The target is an aldehyde-activating protein from a Rhodospirillaceae bacterium, possibly a single domain of it.

Target sequence: MWRRLGWRAACACGSIRYALKAKPLIVHACHCTDCQRLTGGPFVINAWIEKAKVELLSSNPASFKFDTGGRDNSVHFCPQCGTYVWTEYMPGFCFVRACTLDEQNALIPDVHIFARSKQPWLDLPGDIPVHEVYYDRDKVWPDDSLARFAAVTASMK

The binder is a 73-residue helical minibinder, and this is the design everything below begins from.

Starting design: GKFDKAVFRKAVEKFLKQGLKPSDPKDREKFLELLREVAEQNGAKFEDFKKAYENHPDEFEMLLTFVVQDLRR

Backbone model:
């Protein structure tokens, strides 16, 4: 059997399965208050990737809309076990829960965002950039990720 | 419900014209005052923005940052 390139992932019970078919554009450790409330954890590791690069290998997850007033955030989850698997809030992209990967530590955050809302008992490693709120994509993203982002946004017009 | 994004964008335009920076907490507070003014001028409900800011402050400020970056391009 040919070993797949990319990253395979599943919910906790295994009924929702999927694969990332490319390296994420960027990986966030998000400390925002919505991420904390939605998950009950101190932060979420989100892998920003083109929706077309997420291959579903099972039945579809369930979803609900989380309305923040500004935009719809479609939260996708396993209806059997409740595991959140990805969100969609920017057309053409998914924000995949990195810790649902079969290798749960395969994606290391590139940056911390919303560190102003970080749990005060957490000490962050000094080797990953930390942003109090957010960052300038043009200054932080590698050129390849910027090109992939531009290709998706151009195709949505 | 969702607040009026066109009004939000107009408020960000005024924010930038005043030389304010989204990275400065004092300037972010001024943004809410600008939103109130722009909402009144355009017939939008300031309460929709206020609810979003109060209940989802990090998402609100992320949207401010995104619109600032979009306008600078």
């Amino acid at each position: 059997m040919w070993r797949r390139l990319g990253w395979r992932a599943a919910c906790a019970c295994g009924s929702i399965r999927y694969a990332l078919k490319a390296k994420p554009l960027i990986v966030h450790a998000c400390h925002c208050t919505d991420c904390q409330r939605l998950t009950g954890g101190p932060f979420v590791i989100n892998a920003w990737i083109e929706k077309a690069k997420v291959e579903l290998l099972s039945s579809n997850p369930a979803s609900f809309k989380f309305d923040t007033g500004g935009r719809d955030n479609s939260v996708h989850f396993c209806p059997q076990c409740g595991t959140y698997v990805w969100t969609e809030y920017m057309p053409g992209f998914c924000f995949v829960r990195a810790c649902t990967l079969d290798e749960q530590n395969a994606l290391i955050p590139d940056v911390h965002i919303f560190a102003r809302s970080k749990q005060p008992w957490l000490d962050l490693p000094g080797d990953i950039p930390v942003h109090e709120v957010y960052y300038d994509r043009d200054k932080v993203w590698p050129d390849d990720s910027l090109a992939r982002f531009a290709a998706v946004t151009a195709s949505m017009k | 419900g969702k607040f009026d994004k066109a009004v939000f964008r107009k408020a960000v335009e005024k924010f930038l014209k005043q030389g304010l920076k989204p990275s400065d907490p004092k300037d972010r507070e001024k943004f809410l005052e600008l939103l109130r003014e722009v909402a009144e001028q355009n017939g939008a409900k300031f309460e929709d923005f206020k609810k979003a800011y109060e209940n989802h402050p990090d998402e609100f400020e992320m949207l401010l940052t995104f619109v600032v970056q979009d306008l600078r391009r």

Most of its contacts come from helix 4, near the C-terminus. Binder D58 sits at the center: it packs on target C32 and F114, hydrogen-bonds to the backbone of T33 and to S117, and forms a salt bridge with R116. Nearby, E61 also pairs with target R116, and E59 pairs with target R71. M62 and F66 supply hydrophobic contact around target F114, R71 and Y134, while Q69 reaches the backbone of Y135. At the other edge, the binder's N-terminal segment lies against target G69 to D72, with K2 paired to D72. One feature looks awkward: binder R28 sits close to target R116, which has the same charge.

The structures and effects described here are plausible model predictions, and none has been checked by experiment.

Each step changes the current lead, and its replacements are carried forward only if the result becomes the new lead.

## Step 1: K2N/H56Y/D58Q/T65M

This step changes two loop residues, K2 and H56, and two helix 4 residues, D58 and T65. The calculation strongly disfavors the set, and the starting design remains the current lead.

In the lead, K2 pairs with target D72, H56 hydrogen-bonds to D34, D58 holds the T33, R116 and S117 group, and T65 packs on Y134. The variant has no reliably predicted placement on the target, so its new contacts can't be read. K2N and D58Q both remove a charge that has an opposite partner on the target, which may contribute, but the four replacements can't be separated.

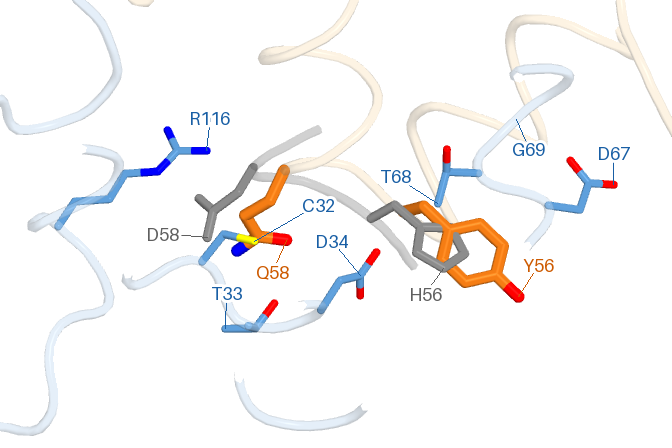
Replacements D58Q and H56Y near target C32, T33, D34, D67, T68, G69 and R116, with the old side chains in gray, the new ones in orange and the target's residues in blue. In every panel, a dashed line is a polar contact in that particular model; the text goes by what most predictions agree on, which may be fewer bonds.

## Step 2: E59G/Q69N

Both replacements are in helix 4: E59G near its start and Q69N near its end. The predicted effect is positive, and the pair is carried forward as the current lead.

E59 packs on target T68 and pairs with R71; G59 has only slight contact there. Q69 hydrogen-bonds to the backbone of target Y135. N69 keeps that bond, adds one to the backbone of R137, packs on R137, and also bonds to it through its own backbone. The new contacts at N69 may outweigh the lost salt bridge, but the step doesn't show how the benefit divides. Elsewhere K2 loses its salt bridge with target D72, while K5 gains one.

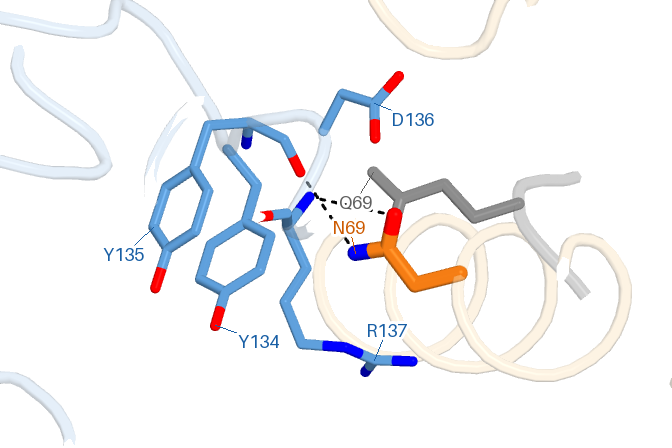
Replacement Q69N beside target Y134, Y135, D136 and R137.

## Step 3: R28K/T65V

R28K is in helix 2 and T65V in helix 4. Taken together they are disfavored by the calculation, so the current lead stays.

R28 lies close to the like-charged target R116 and packs on V133. K28 is still positive and still near R116, but it no longer packs on V133. V65 goes on packing against target Y134, as T65 does. A plausible reading is that R28K gives up contact without easing the charge clash, though T65V may also contribute.

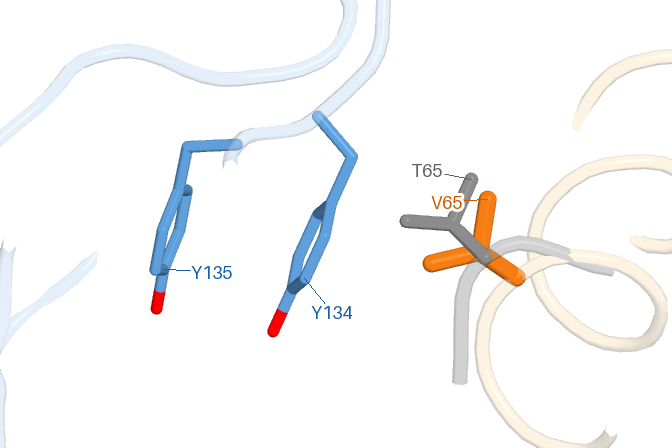
Replacement T65V beside target Y134 and Y135.

## Step 4: D58N/F60W/L63F/F66L

Four helix 4 residues change here, all within the helix's first half or middle. The predicted effect is negative and large; none of the replacements is kept.

D58 loses its charge as N58, and with it the salt bridge to target R116 and the bond to the T33 backbone, though hydrogen bonds to R116 and S117 remain. F66 packs on target W48, Y89 and Y134, whereas L66 touches only Y89. The contacts of W60 and F63 match those of the residues they replace. Loss of charge at 58 and of aromatic surface at 66 are both reasonable suspects, but the step cannot choose between them.

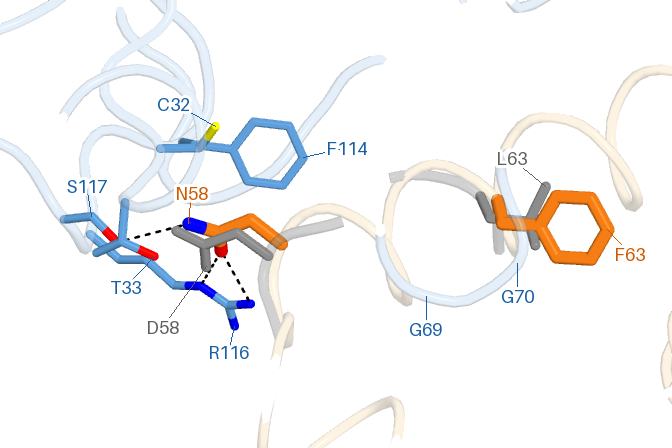
Replacements D58N and L63F near target C32, T33, G69, G70, F114, R116 and S117.

## Step 5: M62Q/F66M

Two neighboring turns of helix 4 change, at positions 62 and 66. The calculation disfavors this pair, and the current lead is unchanged.

M62 packs on target R71 and F114. Q62 gains hydrogen bonds to R71 and Y89 and packs on F114 and Y134, so on contacts alone it seems no poorer. M66 covers W48, Y89 and Y134 as F66 does, and adds M90. The contacts therefore don't explain the result. One possibility is that a polar glutamine pays a cost for being buried among hydrophobic groups.

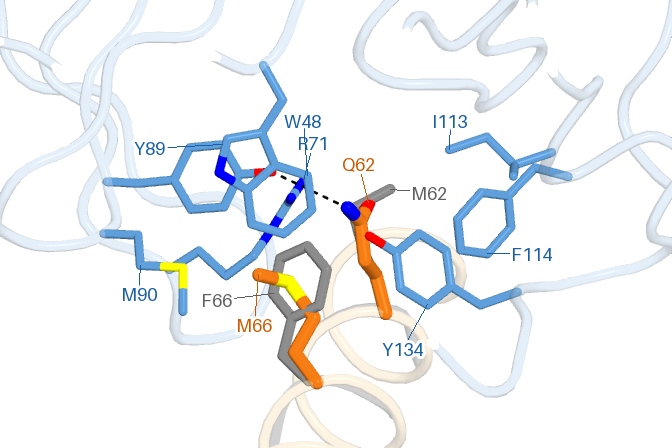
Replacements M62Q and F66M near target W48, R71, Y89, M90, I113, F114 and Y134.

## Step 6: D58S

A single replacement puts serine at position 58 in helix 4. It is neither favored nor disfavored by the calculation, and the current lead keeps D58.

S58 still packs on target C32 and F114 and hydrogen-bonds to R116, but it loses the salt bridge there and the bonds to the T33 backbone and S117. M62 picks up contact with target Y89 and Y134, which may offset part of the loss. The charge at 58 is thus not indispensable in this prediction, and a small polar residue can stand in for it.

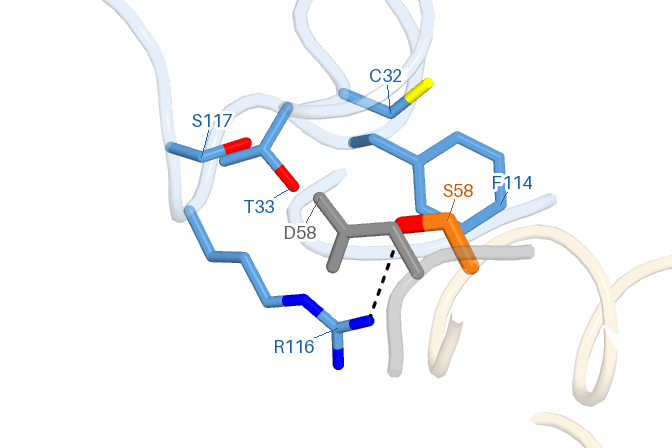
Replacement D58S near target C32, T33, F114, R116 and S117.

## Step 7: T65S

Here T65, in the middle of helix 4, becomes serine. The predicted effect is positive, and S65 joins the current lead.

Both residues pack on target Y134, so the direct contact hardly changes. Around it, M62 gains contact with target C32 and F66 with M90, while R28 loses V133. Serine is slightly smaller than threonine, which may let the neighboring side chains settle more closely, but that is only an inference.

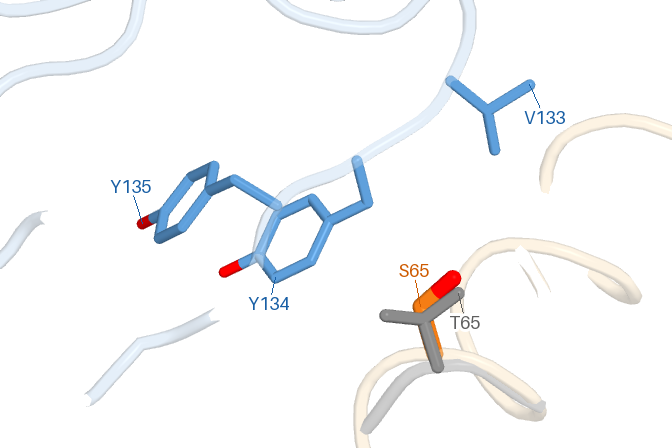
Replacement T65S beside target V133, Y134 and Y135.

## Step 8: F66M

This step places methionine at position 66 of helix 4, with no other change. The predicted effect is close to neutral, and F66 stays in the current lead.

F66 packs on target W48, R71, Y89, M90 and Y134. M66 keeps all of these except R71, and M62 loses its contact with C32. Methionine is long and hydrophobic, so it can plausibly fill much the same space. With this replacement near neutral by itself, M62Q becomes the likelier source of the loss in step 5, although the lead has changed since then.

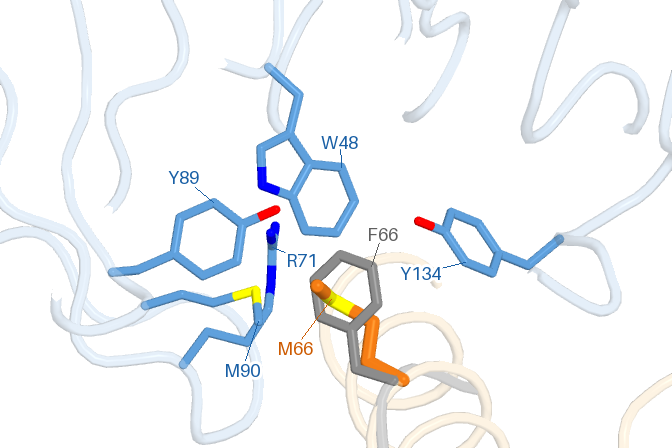
Replacement F66M near target W48, R71, Y89, M90 and Y134.

## Step 9: D58A/M62K

Position 58 becomes alanine and position 62 becomes lysine, one turn apart in helix 4. The calculation disfavors the pair by a wide margin, and the current lead stands.

D58 bonds to target T33 and S117 and pairs with R116; M62 packs on C32, R71 and F114. The variant has no dependable predicted pose, so nothing can be said about contacts it might make. Alanine can't replace the polar side-chain bonds of D58, and M62K brings a positive charge to a site that already holds target R71 and R116. Either could be responsible.

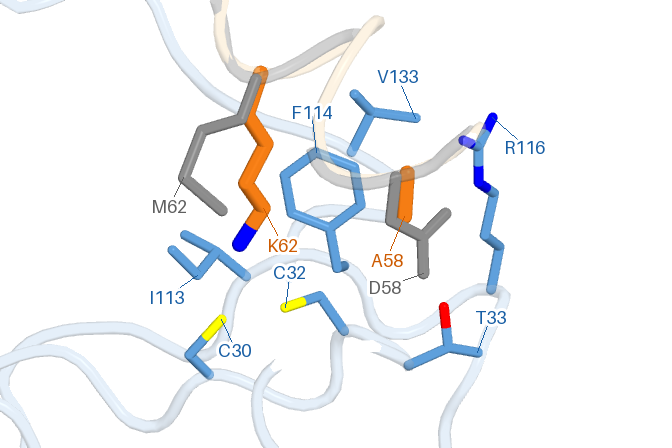
Replacements D58A and M62K, with the variant laid onto the earlier design's pose, near target C30, C32, T33, I113, F114, R116 and V133.

## Step 10: E61D

The glutamate at position 61 in helix 4 is shortened to aspartate. This replacement is favored by the calculation and enters the current lead.

E61 packs on target F114 and pairs with R116. D61 keeps both contacts and also packs on R116, while the backbone of binder P57 gains a hydrogen bond to R116. M62 loses C32. The charge is the same and only the length differs, so the shorter acid may simply fit closer to the arginine.

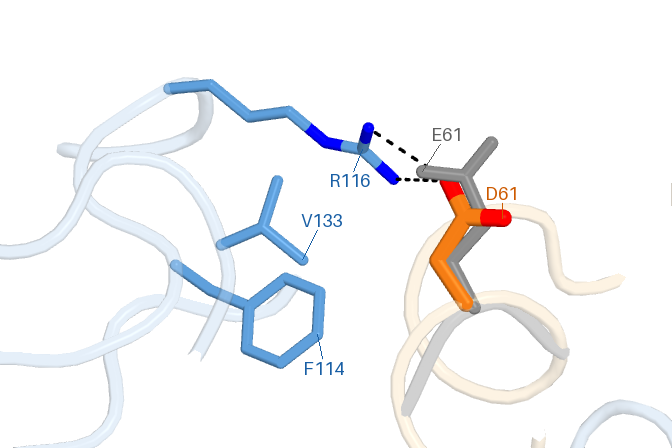
Replacement E61D near target F114, R116 and V133.

## Step 11: F66M

Methionine is tried at position 66 once more, now alongside D61. The calculation sees no real difference, and the current lead retains F66.

The pattern repeats: M66 packs on target W48, Y89, M90 and Y134 but not on R71. D61 also loses its contact with F114. The hydrophobic contact that remains probably accounts for the tolerance.

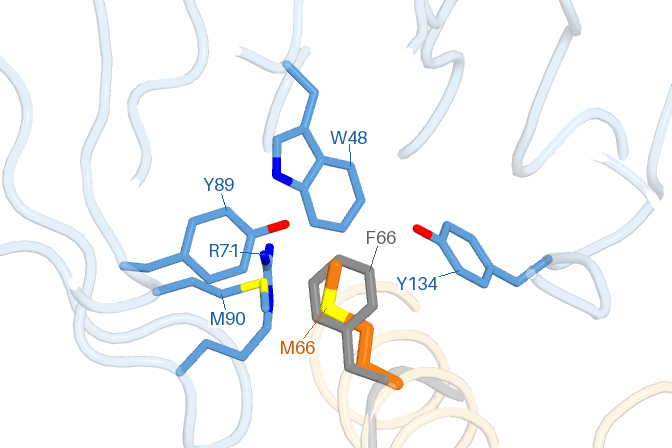
Replacement F66M near target W48, R71, Y89, M90 and Y134, in the lead that carries D61.

## Step 12: D70N

D70, near the end of helix 4, becomes asparagine. The predicted effect is about nil, so D70 remains in the current lead for now.

D70 makes only slight contact with target R137, whereas N70 hydrogen-bonds to it. M62 also regains target C32. These look like gains, yet the prediction doesn't reward them; a bond at the edge of the interface may add little.

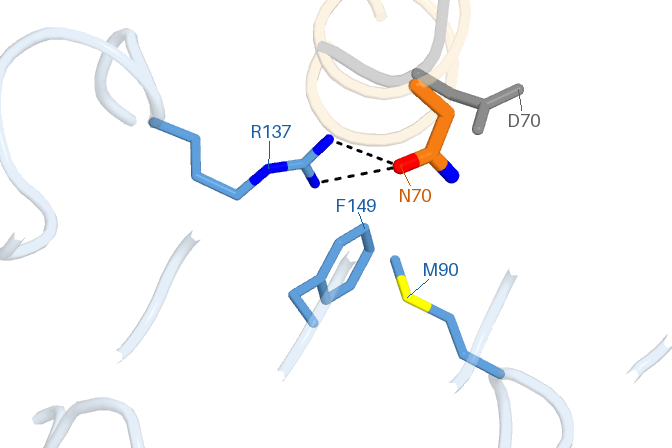
Replacement D70N near target M90, R137 and F149.

## Step 13: P25A/L63H/D70N/R73Q

This step combines P25A in helix 2, L63H and D70N in helix 4, and R73Q at the C-terminal end. The predicted effect is positive, and all four replacements pass into the current lead.

L63 packs on target G70 and R71; H63 does too, and adds a hydrogen bond to the backbone of G69. N70 bonds to target R137, and Q73 bonds to D138, which R73 only grazes. Neither P25 nor A25 has a steady contact with the target. The added polar bonds may help, but D70N is neutral in step 12, and the other three are never tested singly.

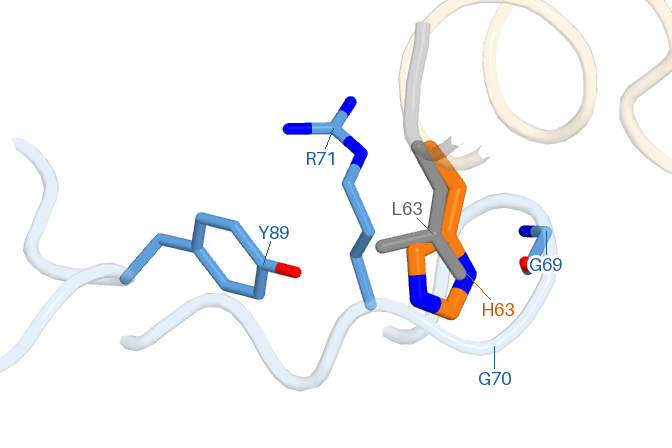
Replacement L63H near target G69, G70, R71 and Y89.

## Step 14: K5R/K50E

K5R is in helix 1 and K50E in helix 3. Together they leave the prediction essentially unchanged, and the current lead is kept.

K5 pairs with target D72. R5 pairs with D67 instead and hydrogen-bonds to the backbone of G70. Position 50 has no steady target contact with either residue. A positive charge at position 5 has more than one acidic partner within reach, which may be why lysine and arginine come out alike.

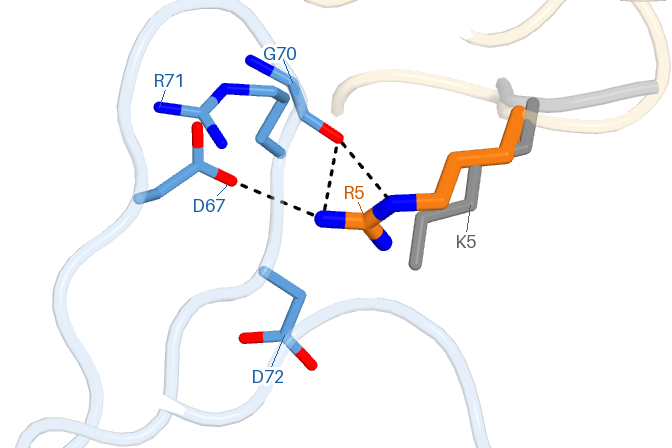
Replacement K5R near target D67, G70, R71 and D72.

## Step 15: F3L/P57F/S65N/N70F

F3L is in the N-terminal loop, and P57F, S65N and N70F are in helix 4. The set is heavily disfavored by the calculation, and the current lead does not change.

F3 packs on target G69 and G70, while L3 has only faint contact with them. F57 packs on R116, and N65 still packs on Y134. N70 gives up its bond to R137 when it becomes F70, which packs on M90 and F149 instead. Two new bulky aromatics may be hard to fit, but no single replacement can be blamed.

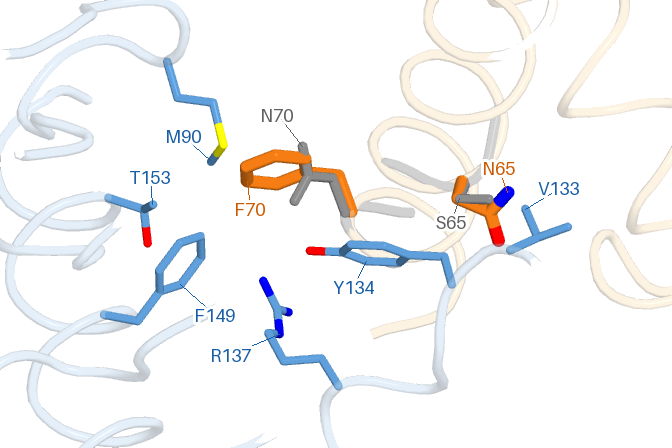
Replacements S65N and N70F near target M90, V133, Y134, R137, F149 and T153.

## Step 16: D58S/N69Q

D58S returns, this time joined by N69Q farther along helix 4. The predicted effect is negative, and the current lead holds.

S58 keeps its bonds to target T33 but loses S117 and the salt bridge with R116. Q69 still reaches the backbones of Y135 and R137 and packs on more of the target, yet the binder's own backbone bond to R137 disappears. Since D58S alone is neutral in step 6, N69Q is a reasonable suspect, though that test used an earlier lead.

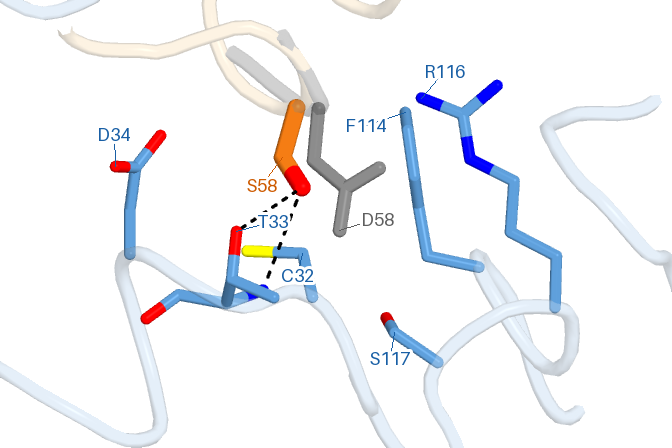
Replacement D58S near target C32, T33, D34, F114, R116 and S117.

## Step 17: A52K/N69D

A52K is in helix 3 and N69D in helix 4. The calculation disfavors the combination, and the current lead is again retained.

A52 packs on target G69; K52 also packs on D67 and pairs with it. D69 keeps a bond to the R137 backbone but loses the one to Y135 and its own backbone bond to R137, and it lies near the like-charged target D136. That repulsion may cancel what K52 gains, although the two are not tested apart.

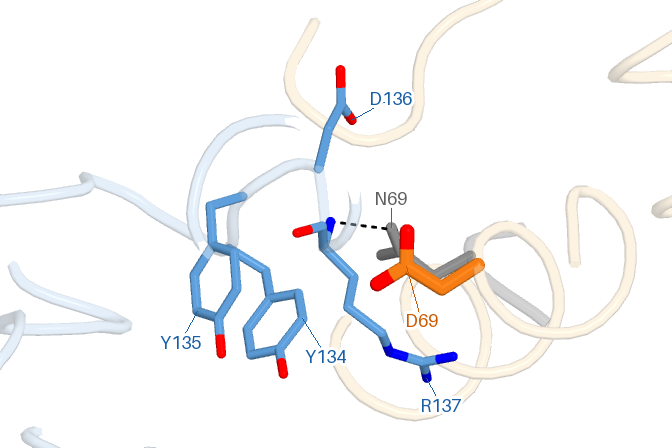
Replacement N69D near target Y134, Y135, D136 and R137.

## The final design

The overall best is the lead set in step 13. It carries E59G/Q69N, T65S, E61D and P25A/L63H/D70N/R73Q, and the calculation favors it over the starting design by a large margin.

Final design: GKFDKAVFRKAVEKFLKQGLKPSDAKDREKFLELLREVAEQNGAKFEDFKKAYENHPDGFDMHLSFVVNNLRQ

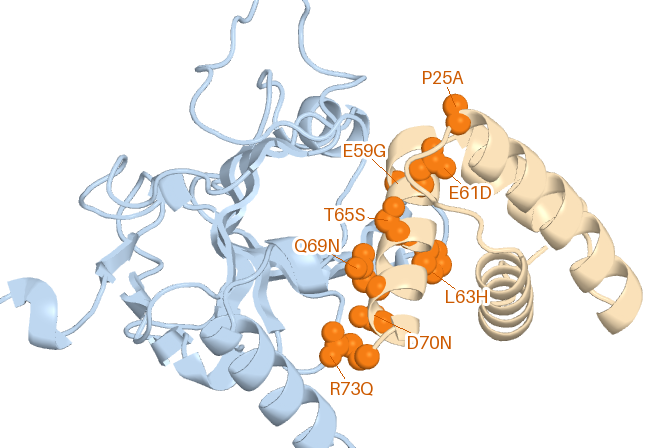
The whole final complex, with the target in pale blue, the binder in pale orange and the side chains that differ from the start as orange spheres.

## What this target wants from a binder

The predictions favor a helix whose polar and hydrophobic residues each meet a matching patch of the target. Around target T33, R116 and S117, position 58 suits aspartate; serine is neutral alone, while the sets containing glutamine, asparagine or alanine all do badly. Position 61 wants an acid to pair with target R116, and the shorter aspartate is preferred to glutamate.

Positions 62 and 66 form the hydrophobic core against target F114, W48, Y89 and Y134. Methionine is the safest choice at 62, as the sets that introduce glutamine or lysine are disfavored. At 66, phenylalanine and methionine are about equal, and leucine appears only in a strongly disfavored set. Position 65, against target Y134, favors small serine over threonine.

At the end of the helix, position 69 favors asparagine, which bonds to the backbones of target Y135 and R137; glutamine and aspartate appear only in weaker combinations there. Position 63 accepts histidine near target G69, within a favorable set. Asparagine at 70 is tolerated, and a positive residue at 5 suits the target's acidic D67 and D72.

The predictions advise against an added positive charge near target R71 and R116, a negative one near D136, and, more tentatively, several bulky replacements at once. Extra contacts are not a reliable guide by themselves: some replacements gain hydrogen bonds without any predicted benefit.